The target was the tr-type G domain of the probable translation initiation factor IF-2 from Methanosarcina acetivorans. Its site spanned helices, strands and loops, with hydrophobic patches bordered by charged residues.

Target sequence: LRTPIVCVMGHVDHGKTTLLDKIRGTAIVSGEAGAITQHIGATEVPIDVIVNKLGDPKLRDRFMVPGLLFIDTPGHHAFTTLRSRGGALADLAIVVVDINEGFKPQTYESLQILKRFKTPFVVVANKIDRIGGWASQKDMPFAATFKKQSPDVQGRLETKLYEVIGELYNQGFAAERYDRVTNFQKTLGVVPASAVTGEGIPDVLMVLLGLAQKFLE

The starting design was a 91-residue minibinder with four helices: MLTEKQKEYSLKNRKKNYEHILERYEEVAEEIEGDEEEKEEIKKEGQEVADEVLEGLEKNLTPEGLEKLAAIFKYASPELLDFLREILKER

Backbone model:
């Protein structure tokens, strides 16, 4: 089977590049002044890398996909078709939204493209580390790090998250926090995450892997 | 350290990814009601994208890179595992 192509979409400065860098392990390079790349970055997450860490060998036999292939869509003019039709190229997509800023023009554009091409996608509510009082726990899954936050901080996250979810409803998408979704064929999963701290990144990859397995036959 | 099977898998998968990208760009070109010049430009972009992806994959497939990818799952939790099982069950 082919490795599903995952495109990352969303508004500028909402963390698309940081998310991809976290997955690629290249965050050190992005610290240089003027380090905006015009080249397509690509990385593959092999299924065996994921499954061997889960500790359940029966899961390995359930996966038909060899992994996930992430493609960065650069801002270079020569890639106009990839940007404007990224949903058609991709088997799956991520839409990155800064949880603190909410939807911006390119967020709406991304959703329109994905709706047109009926591309399955997950929403990443990024930059949860900037929520007031958030106690960052490097690389922890969202399910784990959320439980360690105070009730006040949990409440602040929920407020901001459901503003994002509300706007998804305004755009015609039923959506819910990923761990509260009962039917991914009808409801978008929203994953709170921080590309900077790595929190929630395991959850994003797992949701994508599950969607890949469910939707790509 | 990459095993021989990991190297063989990676090489085989790179070829599949290259062909997959080209196929998707050809599908996009066929969906457009534009003229042949527009369709040819889309296919040219597809070639450029496929070449760039292949180069990027060669840079990322290292023992160091694989360790960084594996570290993303360092703290996989029972809840996350149960979540994945539920998604797969609905198939």
């Amino acid at each position: 089977l082919r490795t599903p192509i995952v495109c990352v979409m969303g508004h500028v400065d909402h963390g698309k590049t940081t998310l991809l860098d976290k997955i690629r392990g290249t965050a050190i390079v992005s610290g240089e002044a003027g380090a905006i790349t015009q080249h397509i970055g690509a990385t593959e997450v092999p299924i065996d890398v994921i499954v061997n860490k889960l500790g359940d060998p029966k899961l390995r036999d359930r996966f038909m996909v060899p992994g996930l292939l992430f493609i960065d869509t650069p801002g270079h003019h020569a890639f106009t078709t990839l940007r404007s039709r990224g949903g058609a190229l991709a088997d799956l997509a991520i839409v990155v939204v800064d949880i603190n800023e909410g939807f911006k023009p390119q967020t709406y554009e991304s959703l329109q493209i994905l709706k047109r091409f009926k591309t399955p996608f997950v929403v990443v509510a990024n930059k949860i580390d900037r929520i007031g009082g958030w106690a960052s726990q490097k690389d922890m899954p969202f399910a784990a790090t959320f439980k360690k936050q105070s009730p006040d901080v949990q409440g602040r996250l929920e407020t901001k998250l459901y503003e994002v979810i509300g706007e998804l409803y305004n755009q015609g998408f039923a959506a819910e926090r990923y761990d509260r979704v009962t039917n991914f064929q009808k409801t978008l999963g929203v994953v709170p995450a921080s590309a900077v701290t790595g929190e929630g990144i395991p959850d994003v990859l797992m949701v994508l892997l599950g969607l890949a397995q469910k939707f790509l036959e | 350290m990459l095993t021989e099977k990991q190297k063989e898998y990676s090489l085989k998968n790179r070829k599949k990814n290259y062909e997959h990208i080209l196929e998707r760009y050809e599908e996009v070109a066929e969906e457009i009601e534009g003229d042949e010049e527009e369709k040819e430009e889309i296919k040219k972009e597809g070639q450029e994208v496929a070449d760039e992806v292949l180069e990027g994959l060669e840079k990322n497939l290292t023992p160091e890179g694989l360790e960084k990818l594996a570290a993303i799952f360092k703290y996989a939790s029972p809840e996350l595992l149960d979540f994945l099982r539920e998604i797969l069950k609905e198939r």

All structures and binding outcomes here were computed predictions, not experimental measurements. Each variant was made by swapping binder residues in the running best, which it replaced only if predicted to bind better.

I72→T with Y75→I appeared to impair predicted binding. Binder I72, in helix 3, had rested against target I23, I201, P202 and L205, and Y75, in the following loop, against target D139, M140 and P141. The variant could not be placed reliably. Polar threonine probably suited the hydrophobic patch poorly, although the two swaps were not separated.

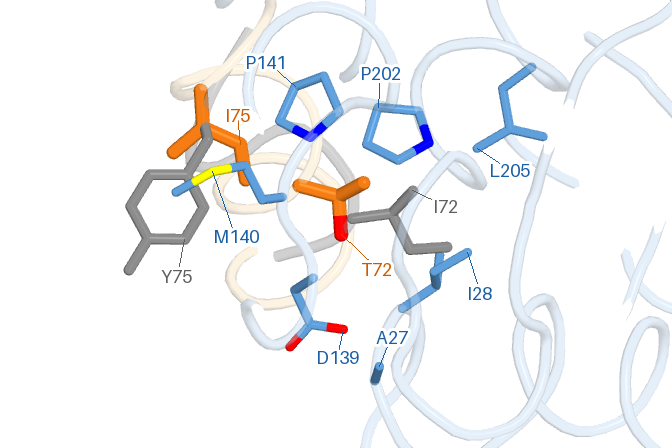
I72→T and Y75→I near target D139, M140, P202 and L205, with old side chains gray, new ones orange and target residues blue. Here and below, any dashes link polar atoms that lie close in one sampled model; the text goes by what most predictions agree on, which may be fewer bonds.

Next to the running best, the H20→Y variant was predicted to bind better, and it was kept. In helix 1, histidine had touched target R2 and I5 and hydrogen-bonded to R2. Tyrosine gave up that bond but retained both neighbours and reached target L89. The wider hydrophobic contact seemingly outweighed the loss of polar contacts, including those of binder N13 and E23.

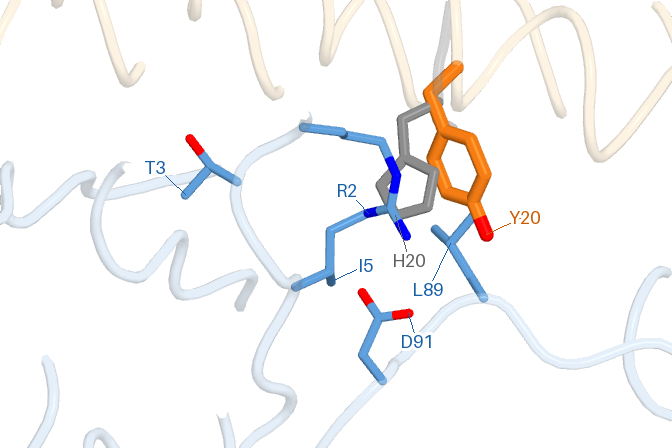
H20→Y beside target R2, I5 and L89.

The combination of L2→V, E64→W and L69→Q was notable for greatly impairing predicted binding. Binder L2 had lain against target D48 and V49, and binder L69, in helix 3, against target I23 and V45; E64 had no stable partner. No dependable pose emerged. Placing a polar amide among aliphatic side chains was one plausible cause.

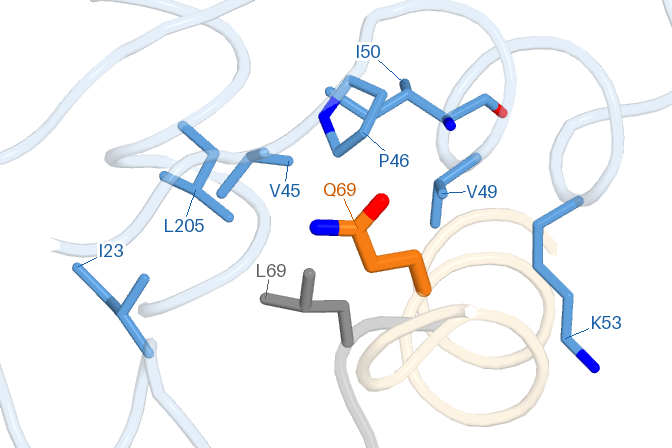
L69→Q, superimposed on the earlier pose, near target I23 and V45.

Together, L69→K, L80→A and L81→E appeared to weaken modelled binding severely, leaving the pose uncertain. Besides altering helix 3, they removed two helix 4 leucines: L80 had contacted target P141, P202, D203 and M206, and L81 target L54 and L59. Two new charges and a shortened side chain probably matched these largely nonpolar surfaces badly.

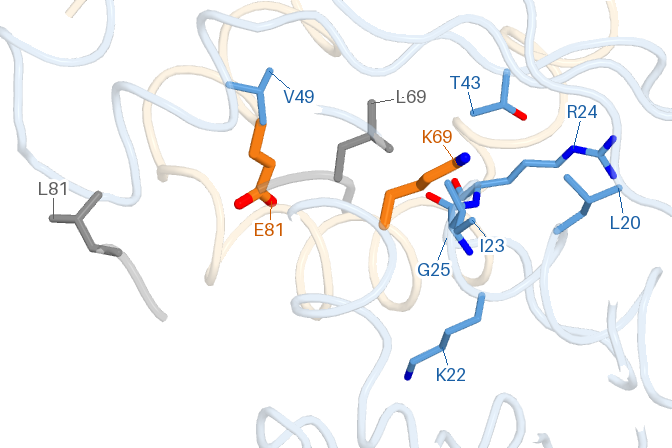
L69→K and L81→E, superimposed on the earlier pose, with target K22, I23, R24 and V49.

Compared with the running best, the variant carrying M1→L and R85→Y was expected to bind better, and both swaps were retained. Binder residue 1 kept its backbone hydrogen bond to target N52. In helix 4, residue 85 traded a salt bridge with target D56 for packing against target L59 and R62. That made the aromatic ring the likelier contributor, though it was not tested alone.

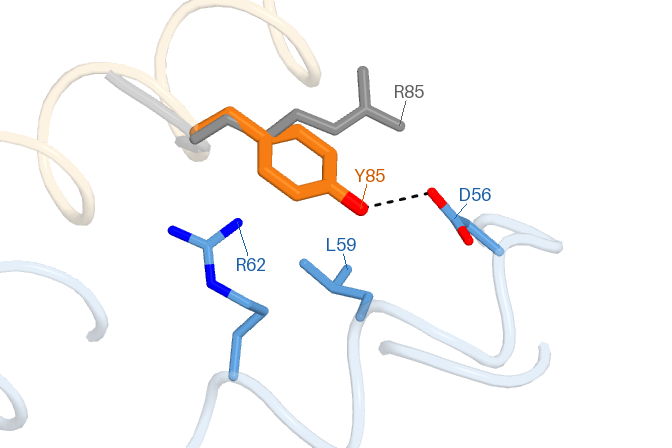
R85→Y beside target D56, L59 and R62.

L57→I was of interest because it left predicted binding about the same, and it was not adopted. In helix 2, leucine had touched target A42, T43, E44 and L69, whereas isoleucine touched only E44 and L69. The lost contacts apparently mattered little.

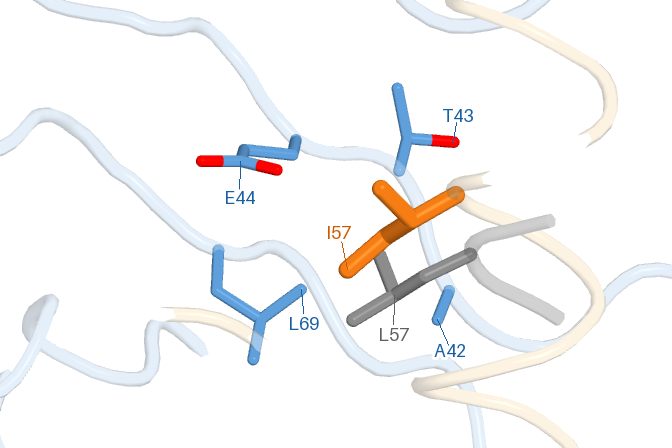
L57→I against target A42, T43, E44 and L69.

V28→K with L80→N appeared to reduce predicted binding sharply. Binder V28, in helix 1, had packed against target L82 and R85, and the variant had no trustworthy pose. Lysine may have been repelled by that arginine, while asparagine would have replaced the hydrophobic cover over target P202 and M206. Either could have been responsible.

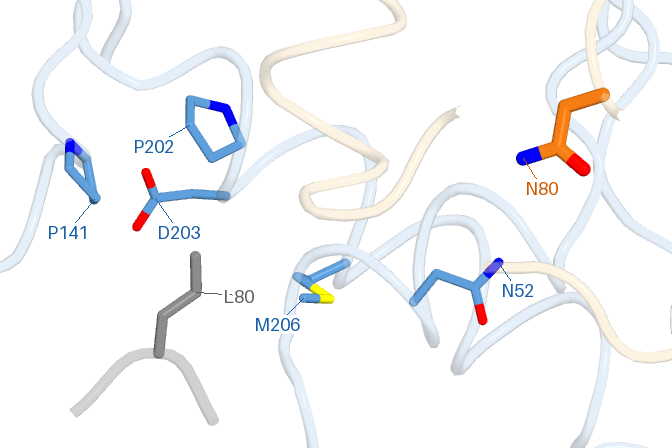
L80→N, superimposed on the earlier pose, near target P141, P202, D203 and M206.

Against the running best, the G56→I variant was predicted to bind far worse. This helix 2 glycine had only grazed target I40 and A42. Isoleucine packed against target T37 and I40, but the binder's first two residues lost their hold on target D48, V49 and N52. The added bulk may have shifted the binder, making a local gain at a distant cost.

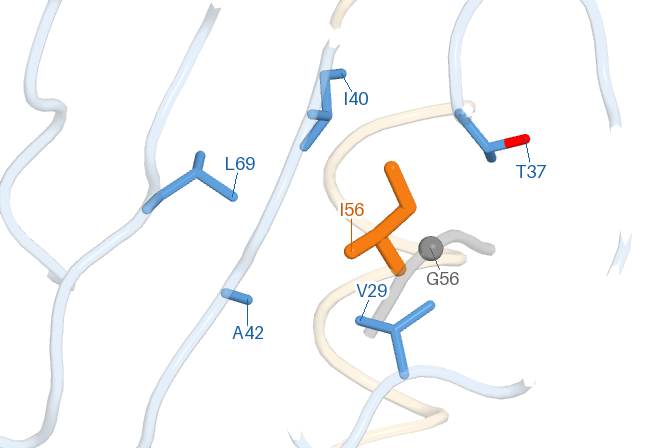
G56→I near target T37, I40 and A42.

S10→Y with N60→Q merited attention because it improved predicted binding, and both swaps were carried forward. In helix 1, serine had hydrogen-bonded to target E44. Tyrosine instead lay against target P46, D48 and P66, hydrogen-bonding to the D48 side chain and to the backbone of D48 and P66. Binder residue 60 kept its bond to the target E44 backbone, so tyrosine's combination of ring and hydroxyl was the more probable source of the gain.

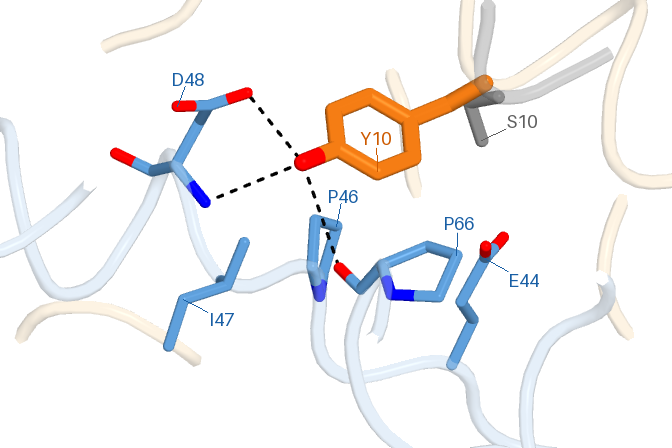
S10→Y among target E44, P46, D48 and P66.

N13→Q with E90→G appeared to lower computed binding. In helix 1, residue 13 exchanged a hydrogen bond to target T3 for contact with target P66. Near the binder's C-terminus, glycine removed a salt bridge to target K214. Either lost polar interaction could have explained the decline.

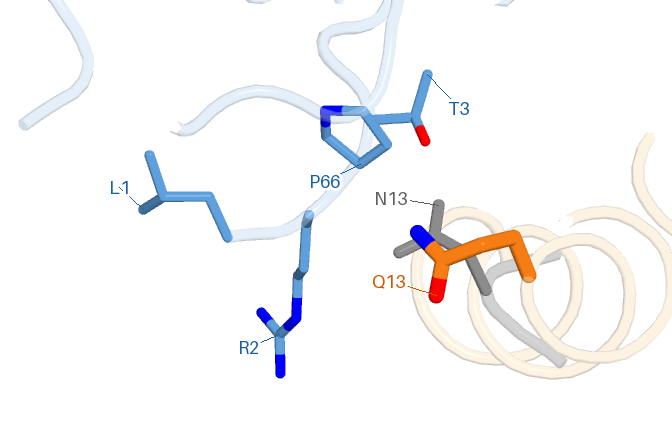
N13→Q near target T3 and P66.

Next to the running best, the variant with Y75→N and K89→E was predicted to bind about equally well, and it was set aside. Asparagine maintained contact with target M140 and hydrogen-bonded to the target D139 backbone, suggesting that the ring was dispensable. In helix 4, lysine had only brushed target K214, whereas glutamate formed a salt bridge with target R62. These new bonds brought no evident net benefit.

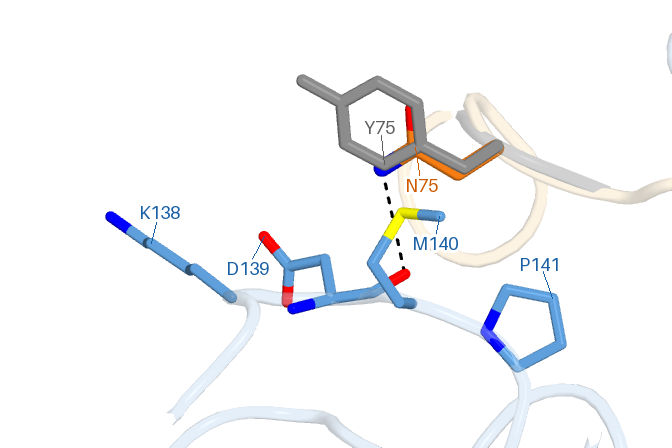
Y75→N beside target D139 and M140.

N13→Y with L69→N was instructive in that it greatly impaired predicted binding, and no reliable pose was found. Binder N13 had hydrogen-bonded to target T3, where tyrosine may have been too large. Binder L69 had only lightly touched the surface around target I23 and V45, yet a polar replacement again accompanied a large loss.

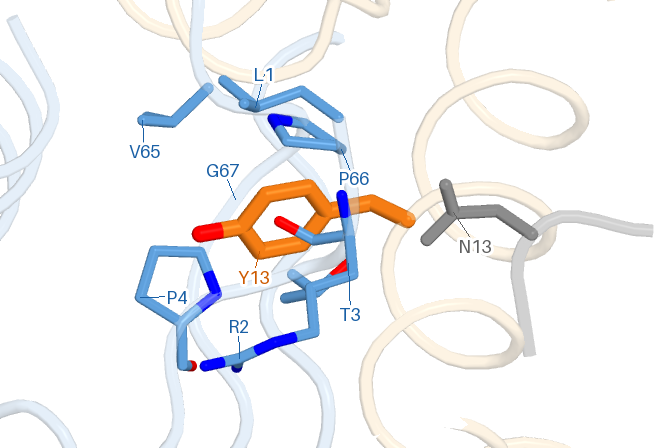
N13→Y, superimposed on the earlier pose, near target T3, P4 and P66.

K16→W appeared to impair modelled binding. In helix 1, lysine had lain against target R2; tryptophan kept that contact and added target L1. The contacts did not explain the decline.

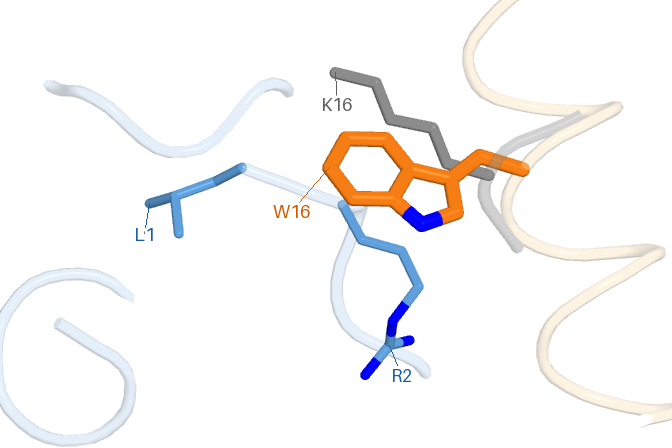
K16→W beside target L1 and R2.

Relative to the running best, the variant combining V49→L, L57→I and K89→E was predicted to bind better, and all three were kept. In helix 2, residue 49 left target I40 for glancing contacts with target I71, T73, A78 and L89, while residue 57 moved from target E44 to target L69. Binder E89 again paired with target R62. The latter two swaps had appeared in neutral variants, which pointed to leucine's longer reach or to a joint effect.

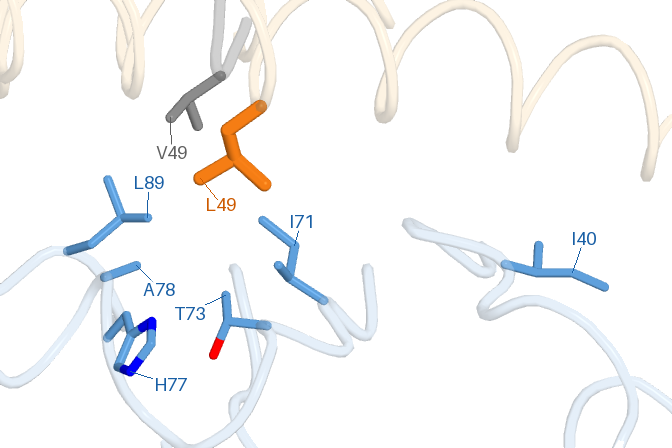
V49→L among target I40, I71, T73, A78 and L89.

The set E45→V, I57→H and L80→Y deserved a look because it weakened predicted binding. In helix 2, valine packed against target A78, which glutamate had only skimmed, and histidine left target L69 to hydrogen-bond with target E44. Tyrosine bonded to target D203 but gave up packing against target P202 and M206. The new hydrogen bonds perhaps failed to repay the lost hydrophobic contact.

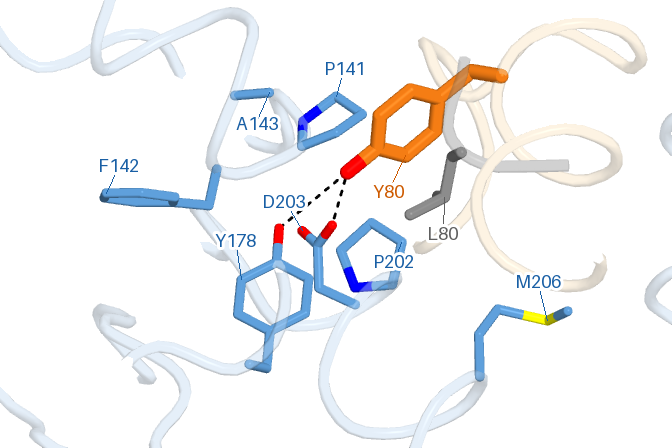
L80→Y near target P141, P202, D203 and M206.

E45→Q, I57→D and Y75→F together appeared to impair predicted binding. Glutamine found no lasting partner, and phenylalanine preserved tyrosine's contacts with target D139 and M140. Aspartate lost the packing against target L69 and scarcely reached target R24 and A42, making a charge at this hydrophobic position the most plausible cause.

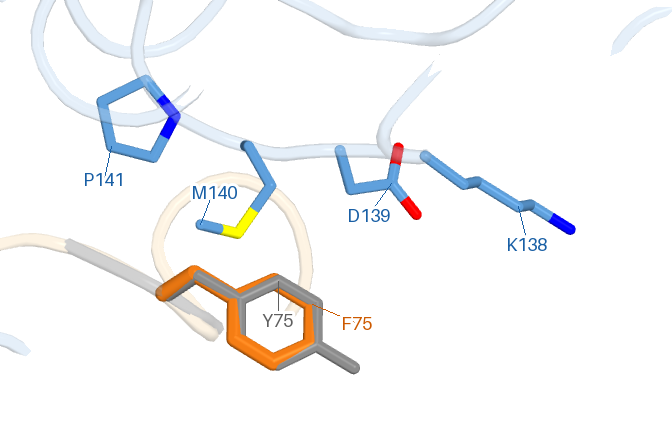
Y75→F beside target D139 and M140.

The best design overall carried M1→L, S10→Y, H20→Y, V49→L, L57→I, N60→Q, R85→Y and K89→E. It was predicted to bind far better than the starting design, with a confidently modelled interface.

Final sequence: LLTEKQKEYYLKNRKKNYEYILERYEEVAEEIEGDEEEKEEIKKEGQELADEVLEGIEKQLTPEGLEKLAAIFKYASPELLDFLYEILEER

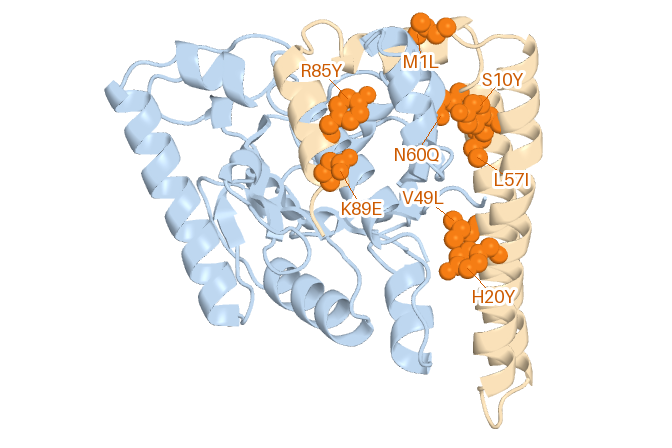
The final complex, with the target pale blue, the binder pale orange and side chains that differ from the start shown as orange spheres.

Overall, the predictions favored a hydrophobic face on binder helices 3 and 4. Binder L69, I72, F73, L80 and L84 covered target I23, V45, P202, L205 and M206, while an aliphatic residue at binder position 57 met target L69. Tyrosine was favored at binder position 20 and, in combination with other swaps, at 10 and 85, where it could both pack and hydrogen-bond. Asparagine at 13, leucine at 49 and glutamate at 89 also belonged to the preferred design, although their individual contributions were unresolved. The predictions argued against isoleucine in place of binder G56, against tryptophan at 16 and, on the evidence of combined swaps only, against polar or charged residues at binder positions 57, 69, 72 and 80.